Client: How does an antibody grip a mostly helical surface where acidic and basic side chains crowd around a small hydrophobic patch? My target is an XRE family transcriptional regulator from Bacteroidales.

The target sequence is: MKPIGELIRERLQAEERSVAWFARKLSCSRANVYKIFRKEYIDTELLTRISRILDYDFFQYFSDHLKEE

The starting antibody Fv is: VH: QVQLVQSGAEVKKPGASVKVSCKASGYYFGVANMHWVRQAPGQGLEWMGRILPGKGATKYAPRLQDRVTMTRDTSTSTVYMELSSLRSEDTAVYYCARAVSPRADYWGQGTTVTVSS VL: DVVMTQSPLSLPVTLGQPASISCKSSQSAENEDGEEYLNWFQQRPGQSPRRLIYEVSNLDSGVPDRFSGSGSGTDFTLKISRVEAEDVGVYYCMQTWMSPYTFGQGTRLEIK

A model of the two together, with the target as the first chain:
Amino acid sequence: MKPIGELIRERLQAEERSVAWFARKLSCSRANVYKIFRKEYIDTELLTRISRILDYDFFQYFSDHLKEE
Amino acid sequence: QVQLVQSGAEVKKPGASVKVSCKASGYYFGVANMHWVRQAPGQGLEWMGRILPGKGATKYAPRLQDRVTMTRDTSTSTVYMELSSLRSEDTAVYYCARAVSPRADYWGQGTTVTVSS
Amino acid sequence: DVVMTQSPLSLPVTLGQPASISCKSSQSAENEDGEEYLNWFQQRPGQSPRRLIYEVSNLDSGVPDRFSGSGSGTDFTLKISRVEAEDVGVYYCMQTWMSPYTFGQGTRLEIK
């Protein structure tokens, strides 16, 4: 299972947006964004905000993983 | 194990179209861009464009934008590249590719398209 | 378009010796974060390309540490500290900051 932070970074790059842009959307520092990229686990409130900002349903990632053996 | 498997070689006449498929397995199809890159015989690499499969959003190299269309079928985890109005200079190996930052990239095996009269 | 210029285009190297490939861009590959989206690819004979280095100097997983990347601004370098037989192939730099994404012309590395 890929760490959620790596998936978030991959999606940010796919949207072709900078870390600075993402930090502004999240109302946090660039340093905090880099910390997010290293996370293995993330609270659902933050993940909801990130999903809306990056226009990708990150909850489906977890749901799909539960279906894998 | 991420795999990108492309459709087989094609021979076309000038003026025709070709549609190359790229089936992805072993990763999350909709999260990241799929790129198309081609290589004419004995030549370097040329980026053709990319598609973000979940959204279907595309961006094409300006040189090709009038002739290239990229689409996807999310139910089969497959992306397609169609190039129309083929010319002899379109003879090339066509690759689909996906970079999985920060750890690795993945490339299809390549699809040879030959355009000859 | 950003033009990527590689030198040399042909690089014969003796086994065990170092190799160095230059890549110059017509404009900066730097984003507002100061990240430089310059990548290096290897294409062995008869194979698909493989990324070696992303963002100037970061080795991809499974790439031997004899490969290194450096540079900034418009001047970038790929180095192989000790060339091995398996390193034969064509090497490309690529910028992925500005559309269209563009490759250098390629550098053919051969064992002499």

Consultant: It has to cover the nonpolar surface while finding partners for the charges it shields from water. All structures and binding effects here are predicted by computation, not measured at the bench. Numbering is sequential along each chain. Antibody residues are marked heavy or light, and the rest are the target's.

Client: Heavy S101, in CDR-H3, hydrogen-bonds to target Q13. What does heavy S101R do?

Consultant: It is predicted to weaken binding greatly. No reliable pose emerges, so I can only suggest that arginine is too long, or unsuitably charged, for this spot.

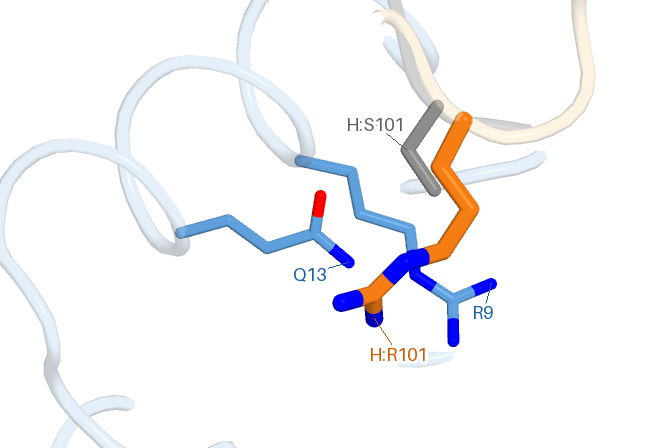
Heavy S101R is overlaid on the earlier pose near R9 and Q13, with the old side chain gray, the new one orange and target residues blue. The close-ups each come from a single predicted structure, whose polar contacts are dashed; the text counts only contacts that most of the models share.

Client: Heavy V31 lies against target L7, R11 and Y56, its backbone bonding to R11. Heavy L52 also touches R11, and light E35 hydrogen-bonds to Y34. What about heavy V31I/L52I with light E35K?

Consultant: That candidate comes out far behind in the prediction. Its placement is uncertain, and the charge reversal cannot be separated from the changes in hydrophobic shape.

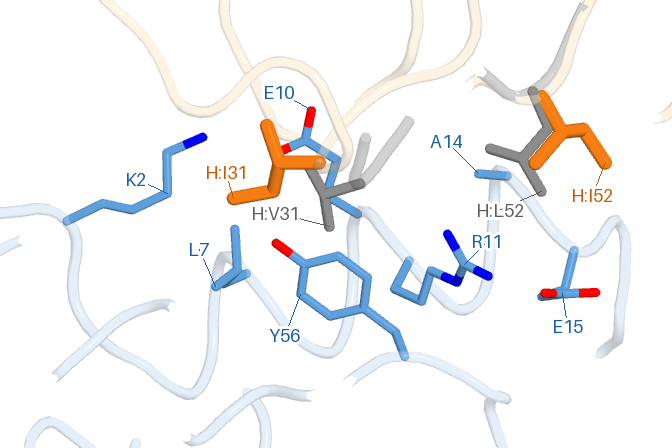
Heavy V31I/L52I is overlaid on the earlier pose near target L7, R11 and Y56.

Client: Take heavy Y28M with light D33V. The tyrosine rests on target Y61. The aspartate nestles against S18, pairs with R30 and hydrogen-bonds to the backbone of V19 and A20.

Consultant: The pair is expected to hurt. There is no dependable structure, but valine cannot make aspartate's polar bonds, and losing the aromatic ring may also matter.

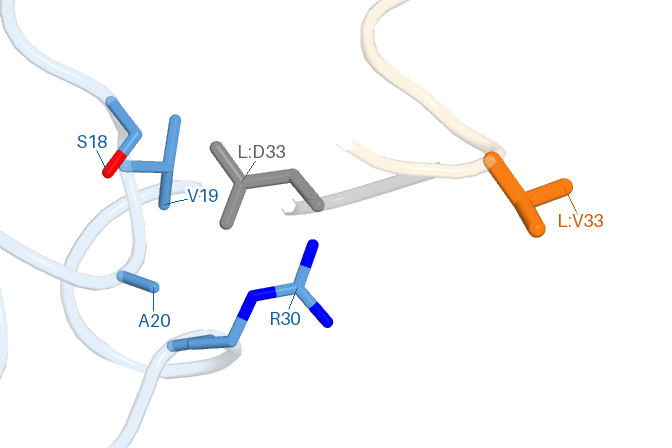
Light D33V is overlaid on the earlier pose beside target S18, V19, A20 and R30.

Client: And light E55Q/Y101R? The glutamate only grazes target R9 and Q13, while the tyrosine hydrogen-bonds to E16.

Consultant: The calculation disfavors it. Arginine could in principle pair with E16, but no trustworthy pose is available to explain the result.

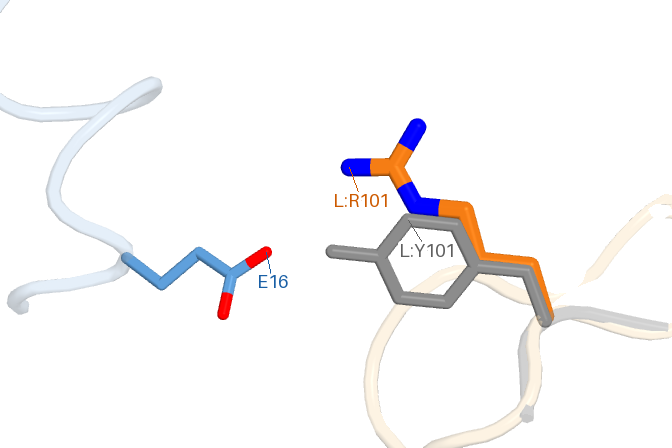
Light Y101R is overlaid on the earlier pose beside target E16.

Client: Heavy V31D/K59L changes the valine on target L7, R11 and Y56, and a lysine salt-bridged to E16. How does it fare?

Consultant: Predicted binding is much weaker, with no clear binding geometry. Burying a carboxylate beside L7 could be costly, as could removing the salt bridge.

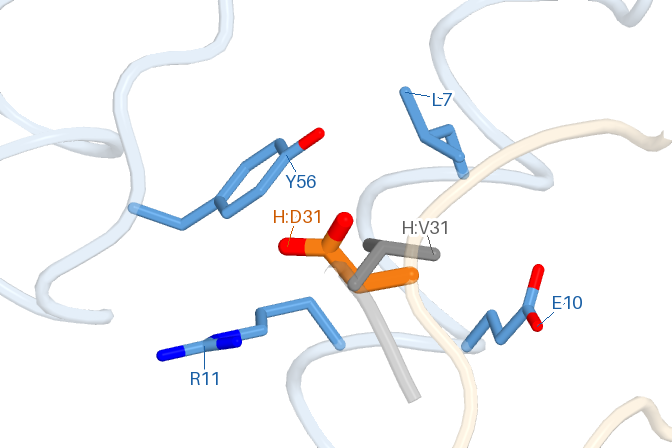
Heavy V31D is overlaid on the earlier pose among target L7, E10, R11 and Y56.

Client: What of heavy L52I/A99H/V100Y? The leucine touches target R11, the alanine has no regular partner, and the valine sits against E10.

Consultant: It comes out behind in the prediction, so the starting design remains the incumbent. The new contacts are unresolved. Larger rings might crowd CDR-H3, or isoleucine might fit R11 less well.

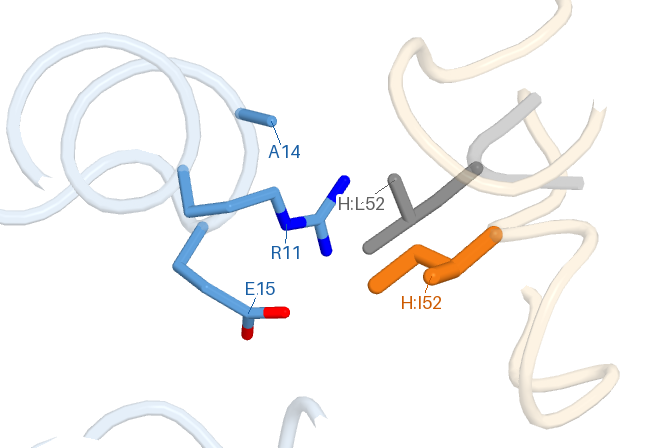
Heavy L52I is shown with target R11, A14 and E15.

Client: Heavy G54, in CDR-H2, makes no lasting contact with the target. What happens with heavy G54S?

Consultant: This substitution is predicted to strengthen binding, and the candidate becomes the incumbent. The serine hydrogen-bonds to target R11 and lies against Y56. A small polar side chain probably suits this spot because it reaches both without crowding them.

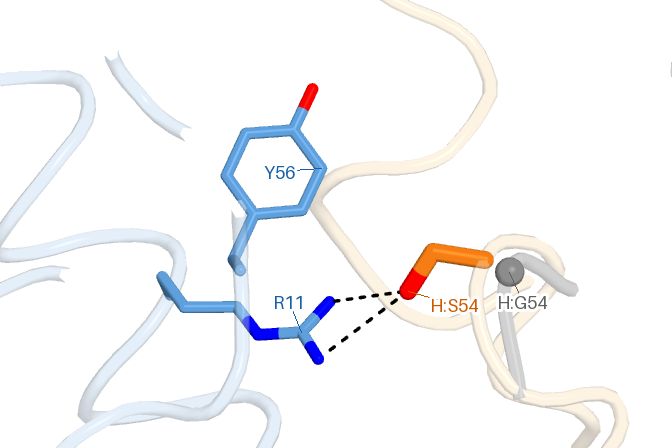
Heavy G54S is shown with target R11 and Y56.

Client: In that incumbent, heavy A99 just brushes target E10, and heavy S101 has no consistent partner. How about heavy A99L/S101N?

Consultant: The calculation favors it, and both substitutions carry forward. Heavy N101 settles against Q13 with a backbone hydrogen bond, while heavy L99 makes no persistent contact. Target E10 loses its contact with heavy A32 and its salt bridge to heavy R98. The fit at Q13 may outweigh that, though leucine could also be shaping the loop.

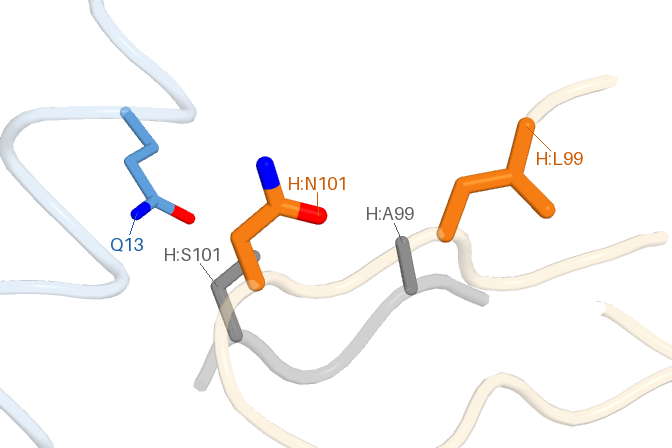
Heavy A99L/S101N is shown with target Q13.

Client: Consider heavy G30L/S54G with light E32D. The glycine's backbone bonds to target R11, and the serine engages R11 and Y56. The glutamate hydrogen-bonds to S18, touches A20 and pairs with R24.

Consultant: This is expected to hurt badly. Heavy L30 only skims R11 and Y56, and heavy G54 loses the serine's contacts. Light D32 keeps the S18 bond and adds a backbone bond to R30, but drops the R24 salt bridge, perhaps because aspartate is shorter. Any of these losses could contribute.

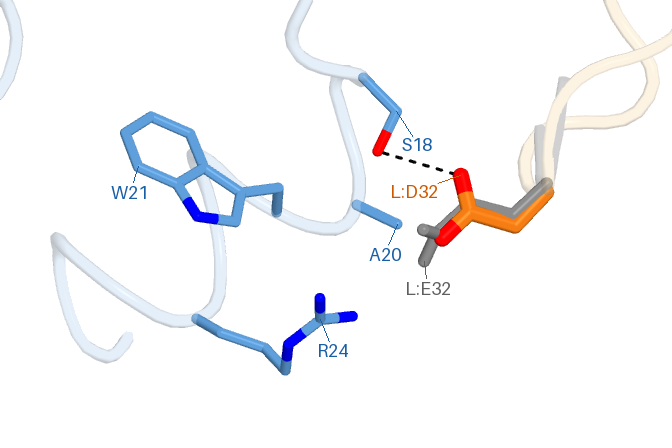
Light E32D is shown with target S18, A20, W21 and R24.

Client: And heavy G30L/V31I/P102G? The glycine and valine make backbone bonds to target R11, the valine covers L7, R11 and Y56, and the proline has no stable contact.

Consultant: It comes out ahead in the prediction and becomes the incumbent. Heavy L30 rests on Y56 and heavy I31 keeps the valine's packing, although the backbone bonds go. Heavy Y28 now touches Y56 and hydrogen-bonds to it and D64. Light E32 loses its packing against S18, and light E35 its bond to Y34. Fuller coverage of Y56 is a plausible reason, but a more flexible CDR-H3 may contribute.

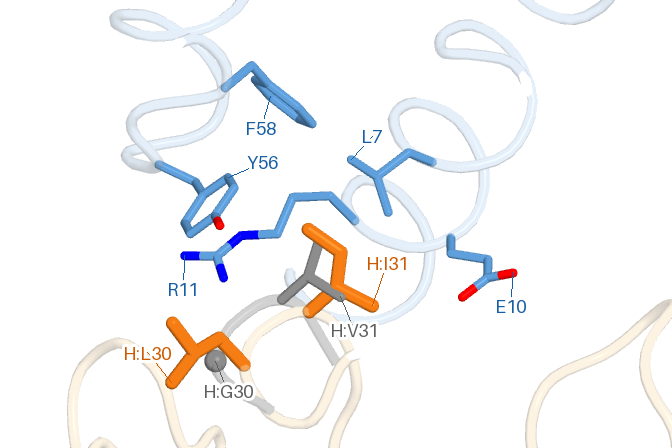
Heavy G30L/V31I is shown with target L7, R11, Y56 and their neighbors.

Client: Heavy N33 touches target A14 and bonds to its backbone, heavy V100 meets E10, and light Y101 bonds to E16. What does heavy N33S/V100Y with light Y101R do?

Consultant: It is predicted to weaken binding. Heavy S33 hardly reaches A14, heavy Y100 shifts to Q13, and light R101 forms a salt bridge with E16. The CDR-H1 backbone bonds to R11 return, and heavy R98 replaces heavy R103 as E10's partner. Apparently these gains do not repay the lost fit around A14 and E10.

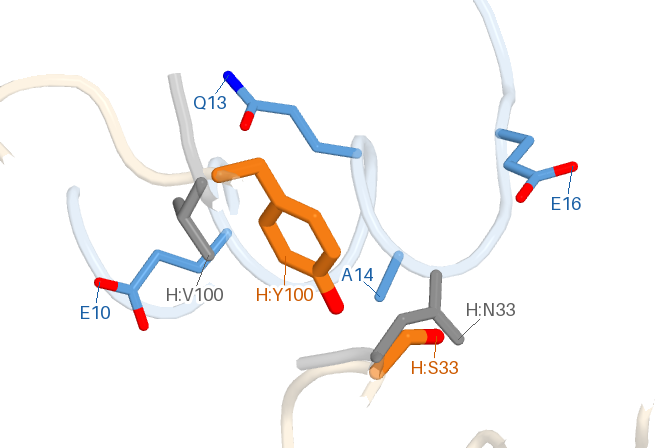
Heavy N33S/V100Y is shown with target E10, Q13, A14 and E16.

Client: How about heavy R103K with light D33K? The arginine bridges target E6 and E10, near the like-charged K2. The aspartate holds R30 and the backbone of V19 and A20.

Consultant: The calculation strongly disfavors it. Heavy K103 keeps E6 but loses E10, and light K33 merely grazes E16 and S18. Light E32 also lets go of A20 and R24, and heavy L30 of Y56. A positive charge probably suits neither R30 nor the backbone amides, though its effect is not isolated.

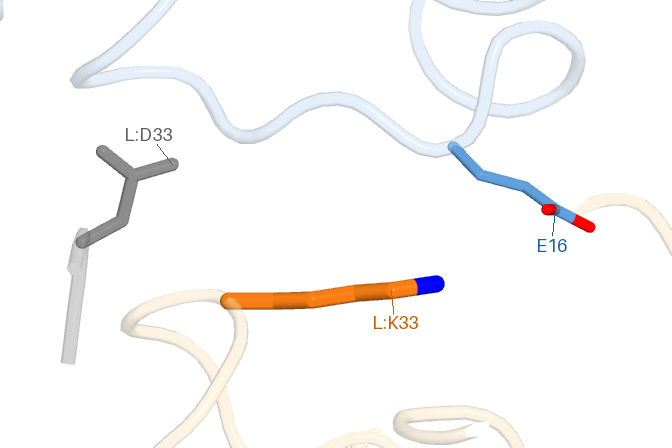
Light D33K is shown near target E16, with the old binder overlaid on the new pose.

Client: What if light D33I alone replaces that aspartate at target V19, A20 and R30?

Consultant: That is expected to hurt. Isoleucine makes only glancing contact with R30, and the salt bridge and backbone bonds vanish. V19 and A20 begin a helix, where exposed amide groups typically welcome a carboxylate, so a hydrocarbon likely leaves them unsatisfied.

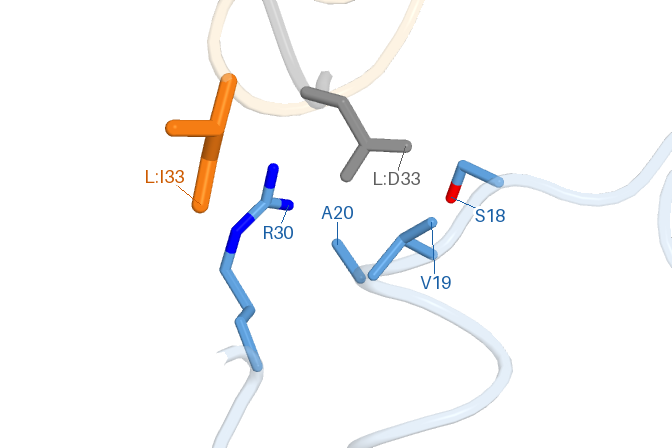
Light D33I is shown with target S18, V19, A20 and R30.

Client: Heavy S54 still bonds to target R11 and touches Y56. What does heavy S54G do by itself?

Consultant: It falls behind the incumbent in the prediction. Glycine holds neither partner, and heavy Y28 loses its hydrogen bond to Y56. Heavy L30 gains a backbone bond to R11 and heavy L52 reaches A14, but the serine's contacts seem to be worth more.

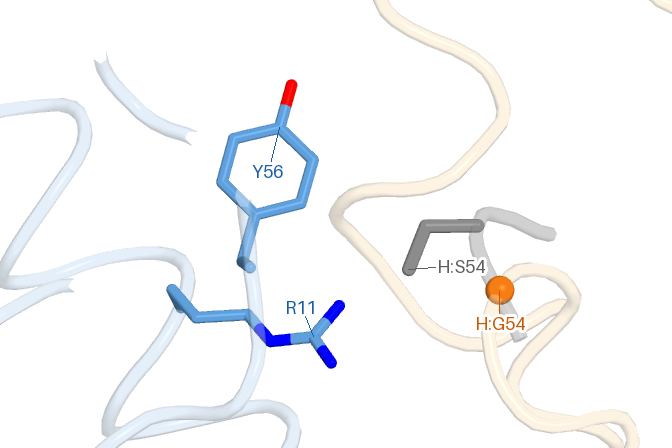
Heavy S54G is shown with target R11 and Y56.

Client: Heavy N101 has a backbone hydrogen bond with target Q13. And heavy N101Q?

Consultant: Predicted binding is essentially unchanged, so the incumbent stays. Glutamine keeps the bond and adds packing against Q13. A backbone interaction may simply be indifferent to the extra methylene.

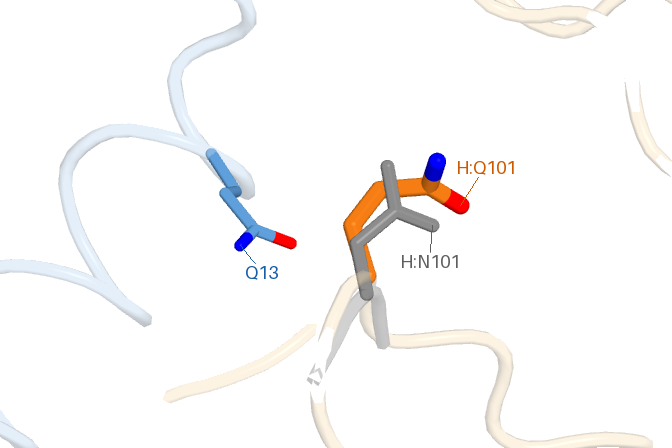
Heavy N101Q is shown with target Q13.

Client: Which design is best overall?

Consultant: The one carrying heavy G30L/V31I/G54S/A99L/S101N/P102G, with the light chain unchanged. It comes out far ahead of the start in the prediction, with moderate confidence in the modelled interface.

Its sequence is: VH: QVQLVQSGAEVKKPGASVKVSCKASGYYFLIANMHWVRQAPGQGLEWMGRILPSKGATKYAPRLQDRVTMTRDTSTSTVYMELSSLRSEDTAVYYCARLVNGRADYWGQGTTVTVSS VL: DVVMTQSPLSLPVTLGQPASISCKSSQSAENEDGEEYLNWFQQRPGQSPRRLIYEVSNLDSGVPDRFSGSGSGTDFTLKISRVEAEDVGVYYCMQTWMSPYTFGQGTRLEIK

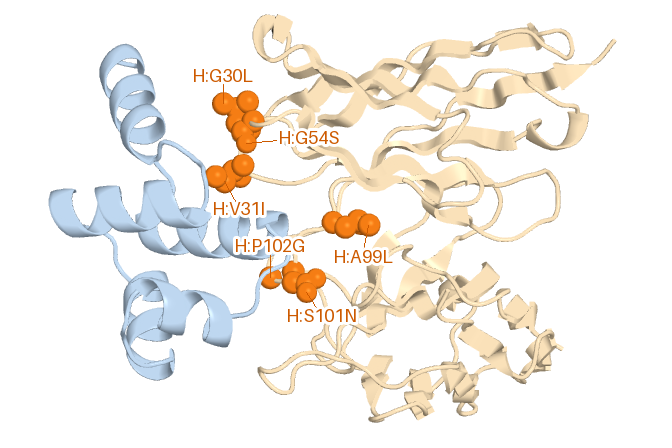
The final complex shows the target in pale blue, the binder in pale orange and side chains that differ from the start as orange spheres.

Client: So what does this target want from a binder?

Consultant: The predictions favor a small hydrogen-bonding serine at heavy 54, beside target R11 and Y56, and aspartate at light 33, facing R30 and the helix backbone. Single substitutions support both. With less certainty, since they come in combinations, they favor hydrophobic heavy L30 and I31 over the L7 and Y56 patch, and an amide at heavy 101 beside Q13, where asparagine and glutamine fare alike.

The favored design also keeps aromatic heavy Y28 against Y56 and Y61, heavy N33 on the A14 backbone, light Y101 at E16 and acidic light E32 at R24. Basic heavy R50, K55, K59 and R103 meet the target's acidic residues.

The calculations argue against arginine at heavy 101 and hydrophobic or positive side chains at light 33. Heavy V31D, L52I and V100Y and light Y101R are also suspect, though they appear only alongside other substitutions.